Fitting a nanobody to a hemoglobin-like protein

The nanobody covers a mostly helical surface of the hemoglobin subunit mu-like protein of Priapulus caudatus, where acidic side chains lie beside a nonpolar patch bordered by polar groups. All structures and outcomes here are a model's predictions, plausible but never measured.

Target sequence: MGASCSSSAVKVTEKQNQCLVSEQERKLIRRSWRYLTNHYDLTELGCEVFLAIFELNPEVKKMFPCRDVEGEELLKNPDFKGHASRFMQAVGAAVDHLDNLQLELEPLLCTLGKTHTNYKDLGFAPDFFDEFTAAIIQTWQRKLGKRFAADVCAAWLNMLSFVAACMKCGYRKTATTIGYENCHENVQLNSKQVFNAGMVNLGRT

Starting nanobody: QVQLVESGGALVQPGGSLRLSCAASGFTSPRILARWYRQAPGKEREWVAGMWYFSPITSYEDSVKGRFTISRDDARNTVYLQMNSLKPEDTAVYYCNVIAEGSYWGQGTQVTVSS

This is the structural model for those sequences.
């Protein structure tokens, strides 16, 4: 019982994780994340990410009860701060599960993506998850400065693209019955599909 | 001032190919994400493809996977969408979007796929 669980599962999981986010990339993410959490309050950092996304796509702000609240009043708003805090907890969970992305994190992200179908009538679309990714990158660049080198940025993009794919798949499974099986194939992250999606398009064939 | 100008839209027969171009100028901040969207008459604008500037990651809407390829030429500040095996349902105005310090849009180029 213990021998089969410890050796076989670890090798398969590490092989899958290496294709998604390499060991070096995981180290870069952990180091930069530790810097962020040591130097900034997580809720405040999350608020900065949401301010970035509201600037990139003002339609996102319209989906929140605080849509008409601006400036200092927005930063004090309990619903806004609560969502920013939960968002950063999700980011932290992704970092905590870097070694087990498919086994531990994917089901949680699919569920989280499903809950975003509650905002479809407000105009939410699954490509907004890419705008959140862009907002995170923009915020990290500002907070980390020269510590956010090209290799650190690429590492975060690899992890966040997996996160977005899982959330999109969760969203689509709830939003459309016809796309259910195809979404499941994409989310299982055939390691070659995710690895190849991270390569230069024109050189794939 | 940031400007995005799409070109290359045309009338083509089903099964044909087109390459759309999005010429970018005026960016003073690093570009982060380039995307193509399309809007058919009477429909909402929908995402088609995306490409990150800091990583070779690309992504595609399911109905265009394997037929469309997003790419760029940084020396020409141009983003491309190569469209192969075109279908009548690909008929739309195609829009380029680039995210940098803000989100910028072109005015679109018309693609019509008809026999």
């Amino acid at each position: 019982m213990g021998a089969s669980c410890s050796s076989s599962a670890v090798k398969v999981t590490e092989k899958q994780n290496q294709c998604l986010v390499s060991e070096q990339e995981r180290k870069l993410i952990r180091r930069s994340w530790r810097y962020l959490t040591n130097h900034y309050d997580l809720t405040e950092l999350g608020c900065e990410v949401f301010l970035a996304i509201f600037e990139l796509n003002p339609e996102v702000k319209k989906m929140f009860p605080c849509r008409d609240v601006e400036g200092e009043e927005l930063l004090k708003n309990p619903d806004f701060k609560g969502h920013a805090s939960r968002f950063m907890q999700a980011v932290g969970a992704a970092v905590d599960h870097l070694d087990n992305l498919q086994l531990e994190l994917e089901p949680l992200l699919c569920t989280l993506g499903k809950t975003h179908t509650n905002y479809k009538d407000l105009g939410f679309a699954p490509d907004f998850f890419d705008e959140f990714t862009a907002a995170i990158i923009q915020t990290w660049q500002r907070k980390l400065g020269k510590r956010f080198a090209a290799d650190v940025c690429a590492a975060w993009l690899n992890m966040l693209s997996f996160v977005a794919a899982c959330m999109k798949c969760g969203y689509r499974k709830t939003a459309t019955t016809i796309g259910y099986e195809n979404c499941h194939e994409n989310v299982q992250l055939n390691s070659k599909q995710v690895f190849n999606a991270g390569m230069v398009n024109l050189g794939r064939t | 001032q940031v400007q995005l100008v799409e070109s290359g839209g045309a009338l083509v027969q089903p099964g044909g190919s087109l390459r759309l171009s999005c010429a970018a100028s005026g960016f003073t901040s690093p570009r982060i994400l380039a995307r193509w969207y399309r809007q058919a008459p009477g429909k909402e604008r929908e995402w088609v493809a995306g490409m990150w500037y800091f990583s070779p990651i690309t992504s595609y809407e399911d109905s265009v996977k394997g037929r469309f390829t997003i790419s760029r030429d940084d020396a020409r500040n141009t983003v491309y969408l190569q469209m192969n095996s075109l279908k009548p349902e690909d008929t739309a105005v195609y829009y380029c979007n680039v995210i940098a310090e803000g989100s910028y849009w072109g005015q679109g180029t018309q693609v019509t796929v008809s026999s």

Numbering runs sequentially along each chain, without an antibody scheme. The binder's R35 and framework residues Y37 and W47 meet the acidic region, CDR2 lies around target L157, and CDR3 reaches target L56, A134 and Q138. Each step modifies the running best, and only improvements carry forward.

Step 1. In CDR2, F54 rests against target C153, and I57 against target N158 and S161. What do F54G and I57T do together?

Prediction: Computed binding goes down, and the variant has no reliable placement. Both substitutions remove nonpolar surface, so either could be responsible.

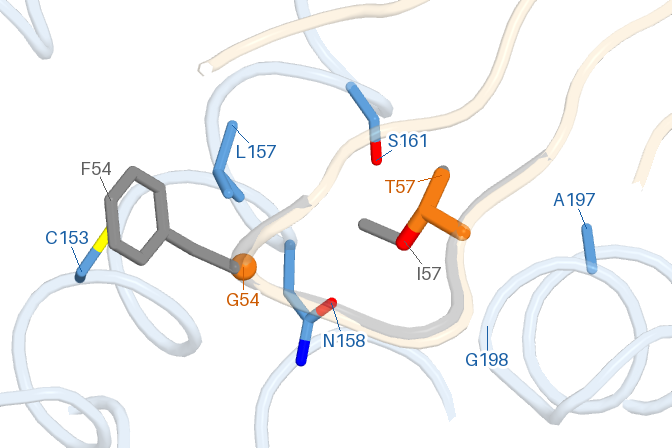
F54G and I57T overlaid on the earlier pose near target C153, N158 and S161, with old side chains gray, new ones orange and target residues blue. Only one of the repeated predictions is pictured each time, with dashes for its possible hydrogen bonds; a bond that most other predictions lack is treated as absent in the text.

Step 2. T58 in CDR2 has no consistent partner, while G102 in CDR3 grazes target L56. How do T58A and G102D fare?

Prediction: The pair comes out behind in the prediction. Its binding geometry is uncertain, and the sparse original contacts do not explain the loss.

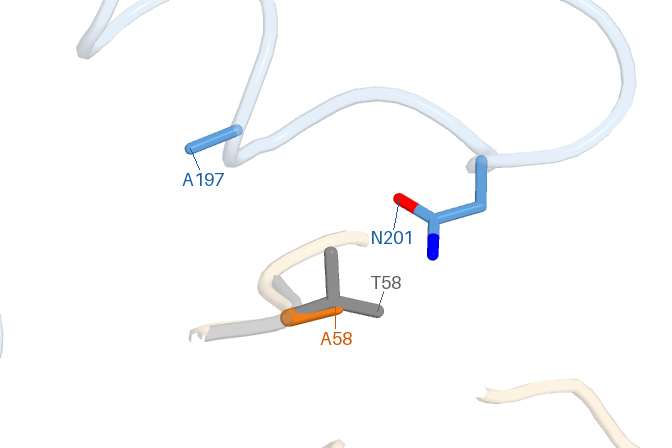
T58A overlaid on the earlier pose near target A197 and N201.

Step 3. I32 in CDR1 lies against target A134 and Q138. What follows from I32Y?

Prediction: The modelled interaction gets weaker, with no dependable pose. Tyrosine's ring may be too bulky beside this helix.

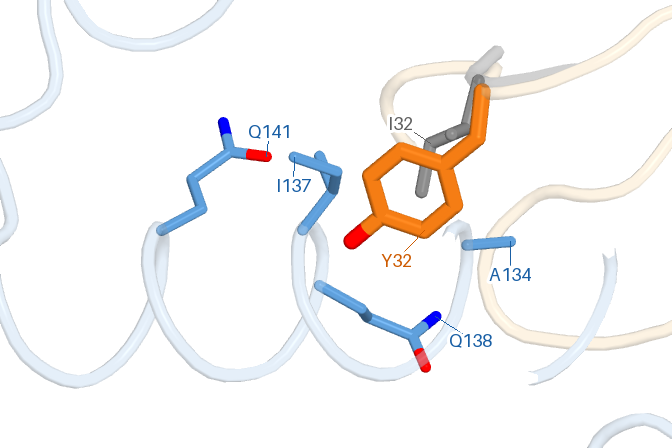
I32Y overlaid on the earlier pose near target A134 and Q138.

Step 4. The starting design remains the running best, with F54 against target C153. What does F54R do?

Prediction: Computed binding goes up, and F54R is kept. The nanobody shifts, with R54 still against C153. Arginine's carbon stem probably preserves the packing while its charged tip suits the polar surroundings.

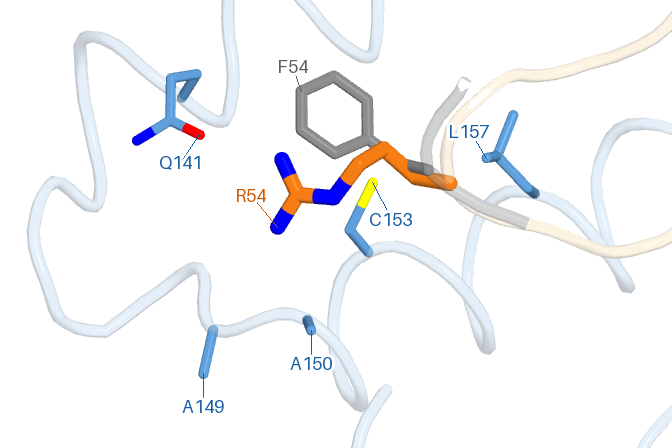
F54R near target Q141, C153 and L157.

Step 5. Binder I32 now contacts target A134, I137 and Q138, while G102 brushes target L56 and Q138. What happens with I32L and G102R?

Prediction: This variant is expected to be a stronger binder and becomes the running best. L32 packs only against Q138, and R102 just reaches L56. These contacts do not explain the gain, and neither substitution can take sole credit.

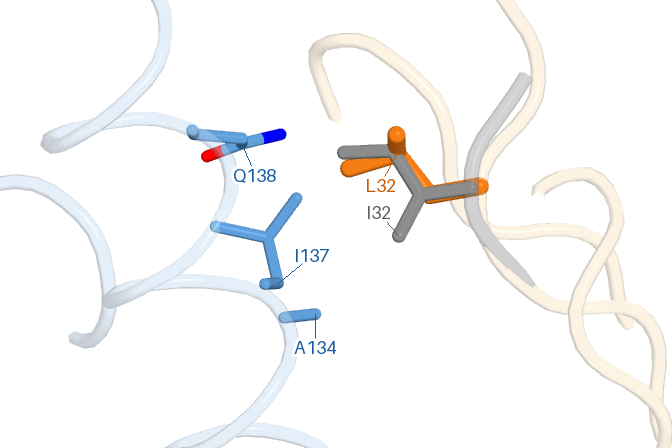
I32L near target A134, I137 and Q138.

Step 6. In CDR2, I57 lies across target L157, N158 and S161, and S59 makes no lasting contact. What is the effect of I57Q with S59I?

Prediction: The predicted effect is negative. Q57 hydrogen-bonds to N158 and stays against S161 but leaves L157, while I59 skims target D130 and K168. The hydrogen bond may not repay the lost nonpolar packing, though S59I could also contribute.

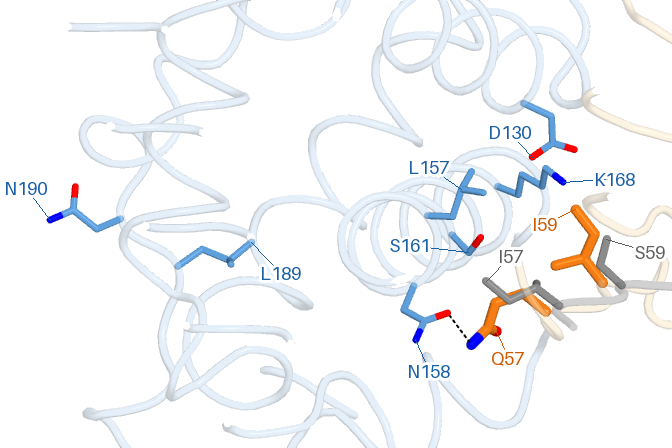
I57Q and S59I near target D130, N158, S161 and K168.

Step 7. W52 in CDR2 covers target T133, A134 and L157. Binder R54 touches target C153 and by now hydrogen-bonds to target Q141. How do W52F and R54G compare?

Prediction: They come out far behind in the prediction. The nanobody shifts, placing F52 against target D130, T133, L157 and S161, with G54 only grazing target N158. Binder S55 also loses L157, and I57 loses N158, suggesting that shrinking both side chains unsettles the whole loop.

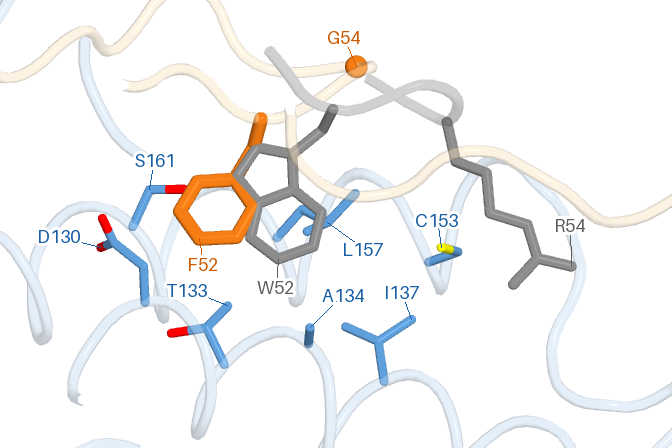
W52F and R54G near target T133, A134, C153 and L157.

Step 8. R35 in CDR1 forms salt bridges with target D127 and E131 and also lies against the latter. What does R35S do?

Prediction: Computed binding drops sharply, leaving no trustworthy pose. Short, neutral serine cannot form those salt bridges, which likely explains the loss.

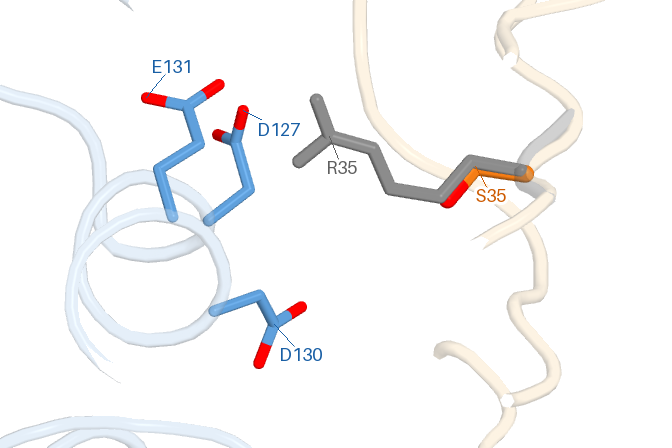
R35S overlaid on the earlier pose near target D127, D130 and E131.

Step 9. Binder W52 sets its rings against target T133, A134 and L157. What comes of W52Q?

Prediction: The modelled interaction gets much weaker, and the nanobody cannot be placed reliably. Flexible, polar glutamine is probably a poor replacement for a broad aromatic face on this largely nonpolar patch.

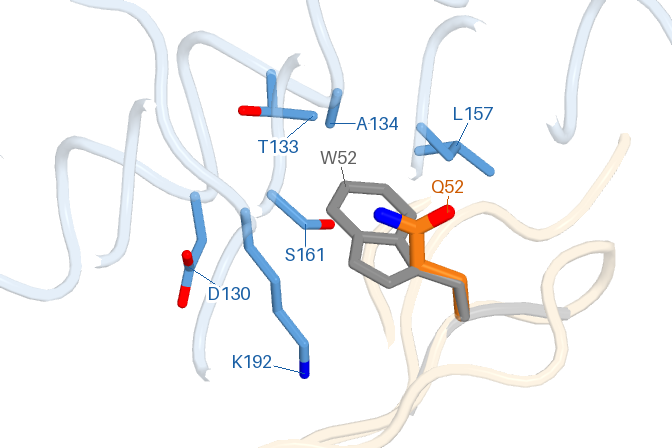
W52Q overlaid on the earlier pose near target T133, A134 and L157.

Step 10. L33 in CDR1 lightly touches target D130, and S55 in CDR2 sits against target L157. What happens with L33Y and S55Y?

Prediction: The predicted effect is strongly negative, with no clear binding arrangement. Either tyrosine might crowd its surroundings.

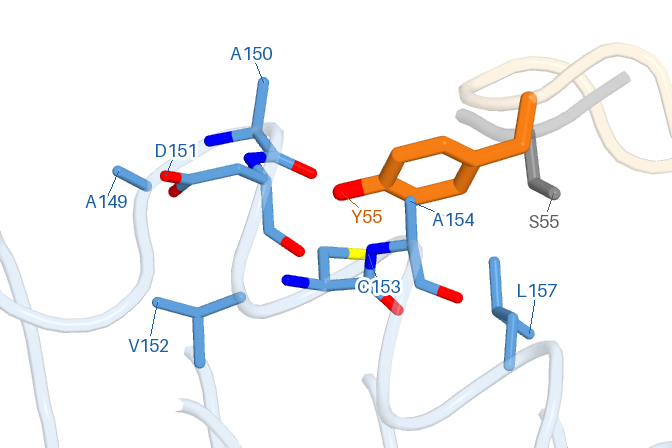
S55Y overlaid on the earlier pose near target C153, A154 and L157.

Step 11. With binder S55 still beside target L157, what does S55F do alone?

Prediction: The variant is expected to be a much weaker binder, and its placement is uncertain. Phenylalanine could suit a leucine partner chemically, so limited room is the likelier problem, consistent with the tyrosine result.

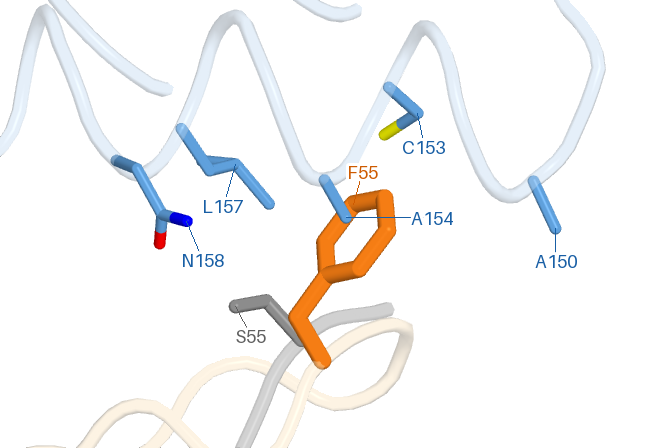
S55F overlaid on the earlier pose near target A154, L157 and N158.

Step 12. Binder I57 spans target L157, N158 and S161, while I99 in CDR3 meets target L56. How do I57V and I99N fare?

Prediction: Computed binding goes far down, and no convincing pose emerges. Valine trims one nonpolar contact and asparagine makes another polar; either change may be costly.

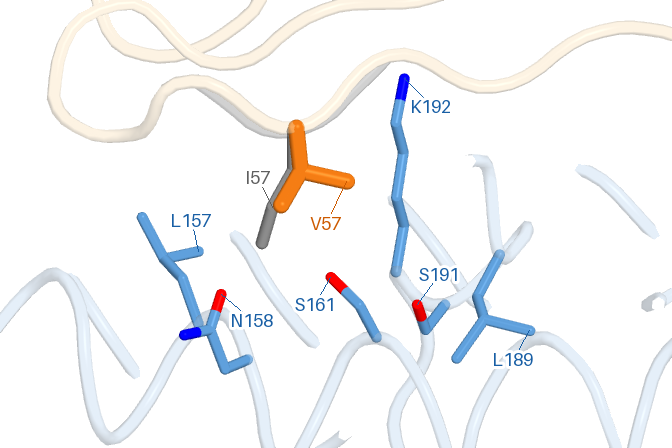
I57V overlaid on the earlier pose near target L157, N158 and S161.

Step 13. Binder R54 engages target Q141 and C153, and I57 adjoins target L157, N158 and S161. What follows from R54F with I57T?

Prediction: The pair falls far behind in the prediction, without a settled pose. Undoing the favorable F54R forfeits the side-chain hydrogen bond, and the smaller, more polar threonine may add to the cost.

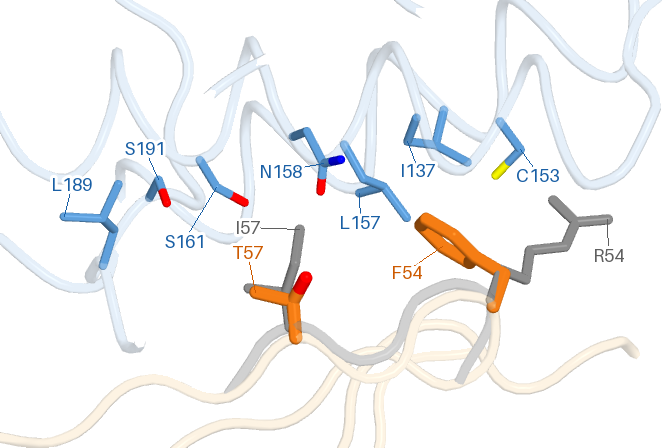
R54F and I57T overlaid on the earlier pose near target C153, L157 and N158.

Step 14. Binder R35 bridges target D127 and E131, while E101 in CDR3 skims target L56 and Q138. What do R35K and E101N do?

Prediction: The modelled interaction becomes far weaker, and its geometry is unresolved. Lysine keeps the charge but may lack the breadth of arginine's forked tip for engaging both acids. A contribution from E101N cannot be excluded.

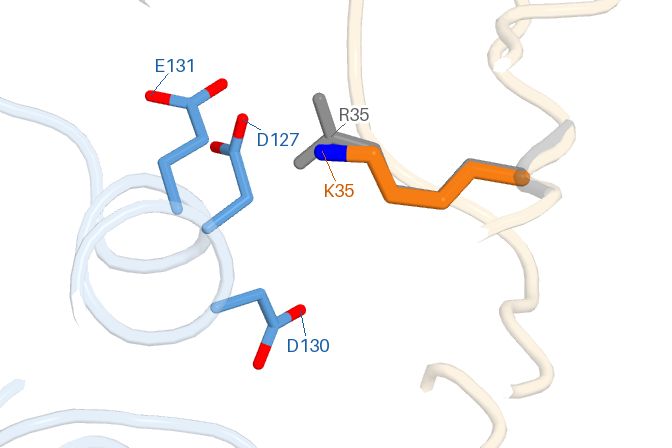
R35K overlaid on the earlier pose near target D127 and E131.

Step 15. In CDR3, E101 brushes target L56 and Q138, and S103 just reaches L56. What is the effect of E101D with S103M?

Prediction: The predicted effect is positive, and both substitutions are kept. D101 retains the same light contacts, while M103 packs against target N57 and E131. Methionine's longer reach plausibly extends the interface, although neither substitution is tested alone.

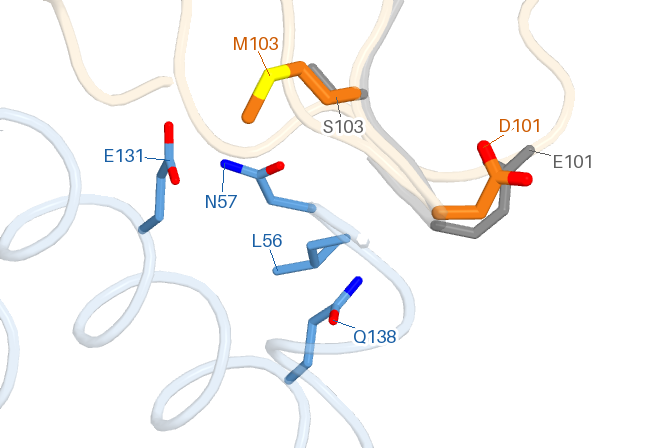
S103M and E101D near target L56, N57, E131 and Q138.

The best design overall carries I32L, F54R, E101D, G102R and S103M. It is expected to be a much stronger binder than the starting nanobody, and its interface is modelled with confidence.

Final sequence: QVQLVESGGALVQPGGSLRLSCAASGFTSPRLLARWYRQAPGKEREWVAGMWYRSPITSYEDSVKGRFTISRDDARNTVYLQMNSLKPEDTAVYYCNVIADRMYWGQGTQVTVSS

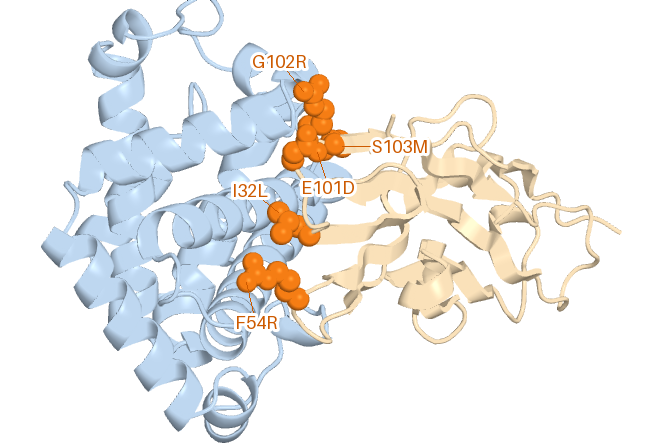
The final complex, with the target pale blue, the binder pale orange and side chains that differ from the start as orange spheres.

Against this target, the predictions favor arginine at binder position 35 to pair with target D127 and E131, and tryptophan at 52 to cover target T133, A134 and L157. They also favor arginine at 54 beside target Q141 and C153, a small residue at 55, and probably isoleucine at 57, which is only ever changed alongside another position. Binder Y37 and W47 meet target D127, and the backbone of A100 hydrogen-bonds to target Q138, but these three go untested.

Paired substitutions give more tentative support to aliphatic side chains at binder positions 32 and 99 and methionine at 103. The changes to avoid, according to the predictions, are aromatic bulk at 32 or 55, loss of the arginine at 35, and smaller or more polar side chains at 52 and probably at 57 and 99.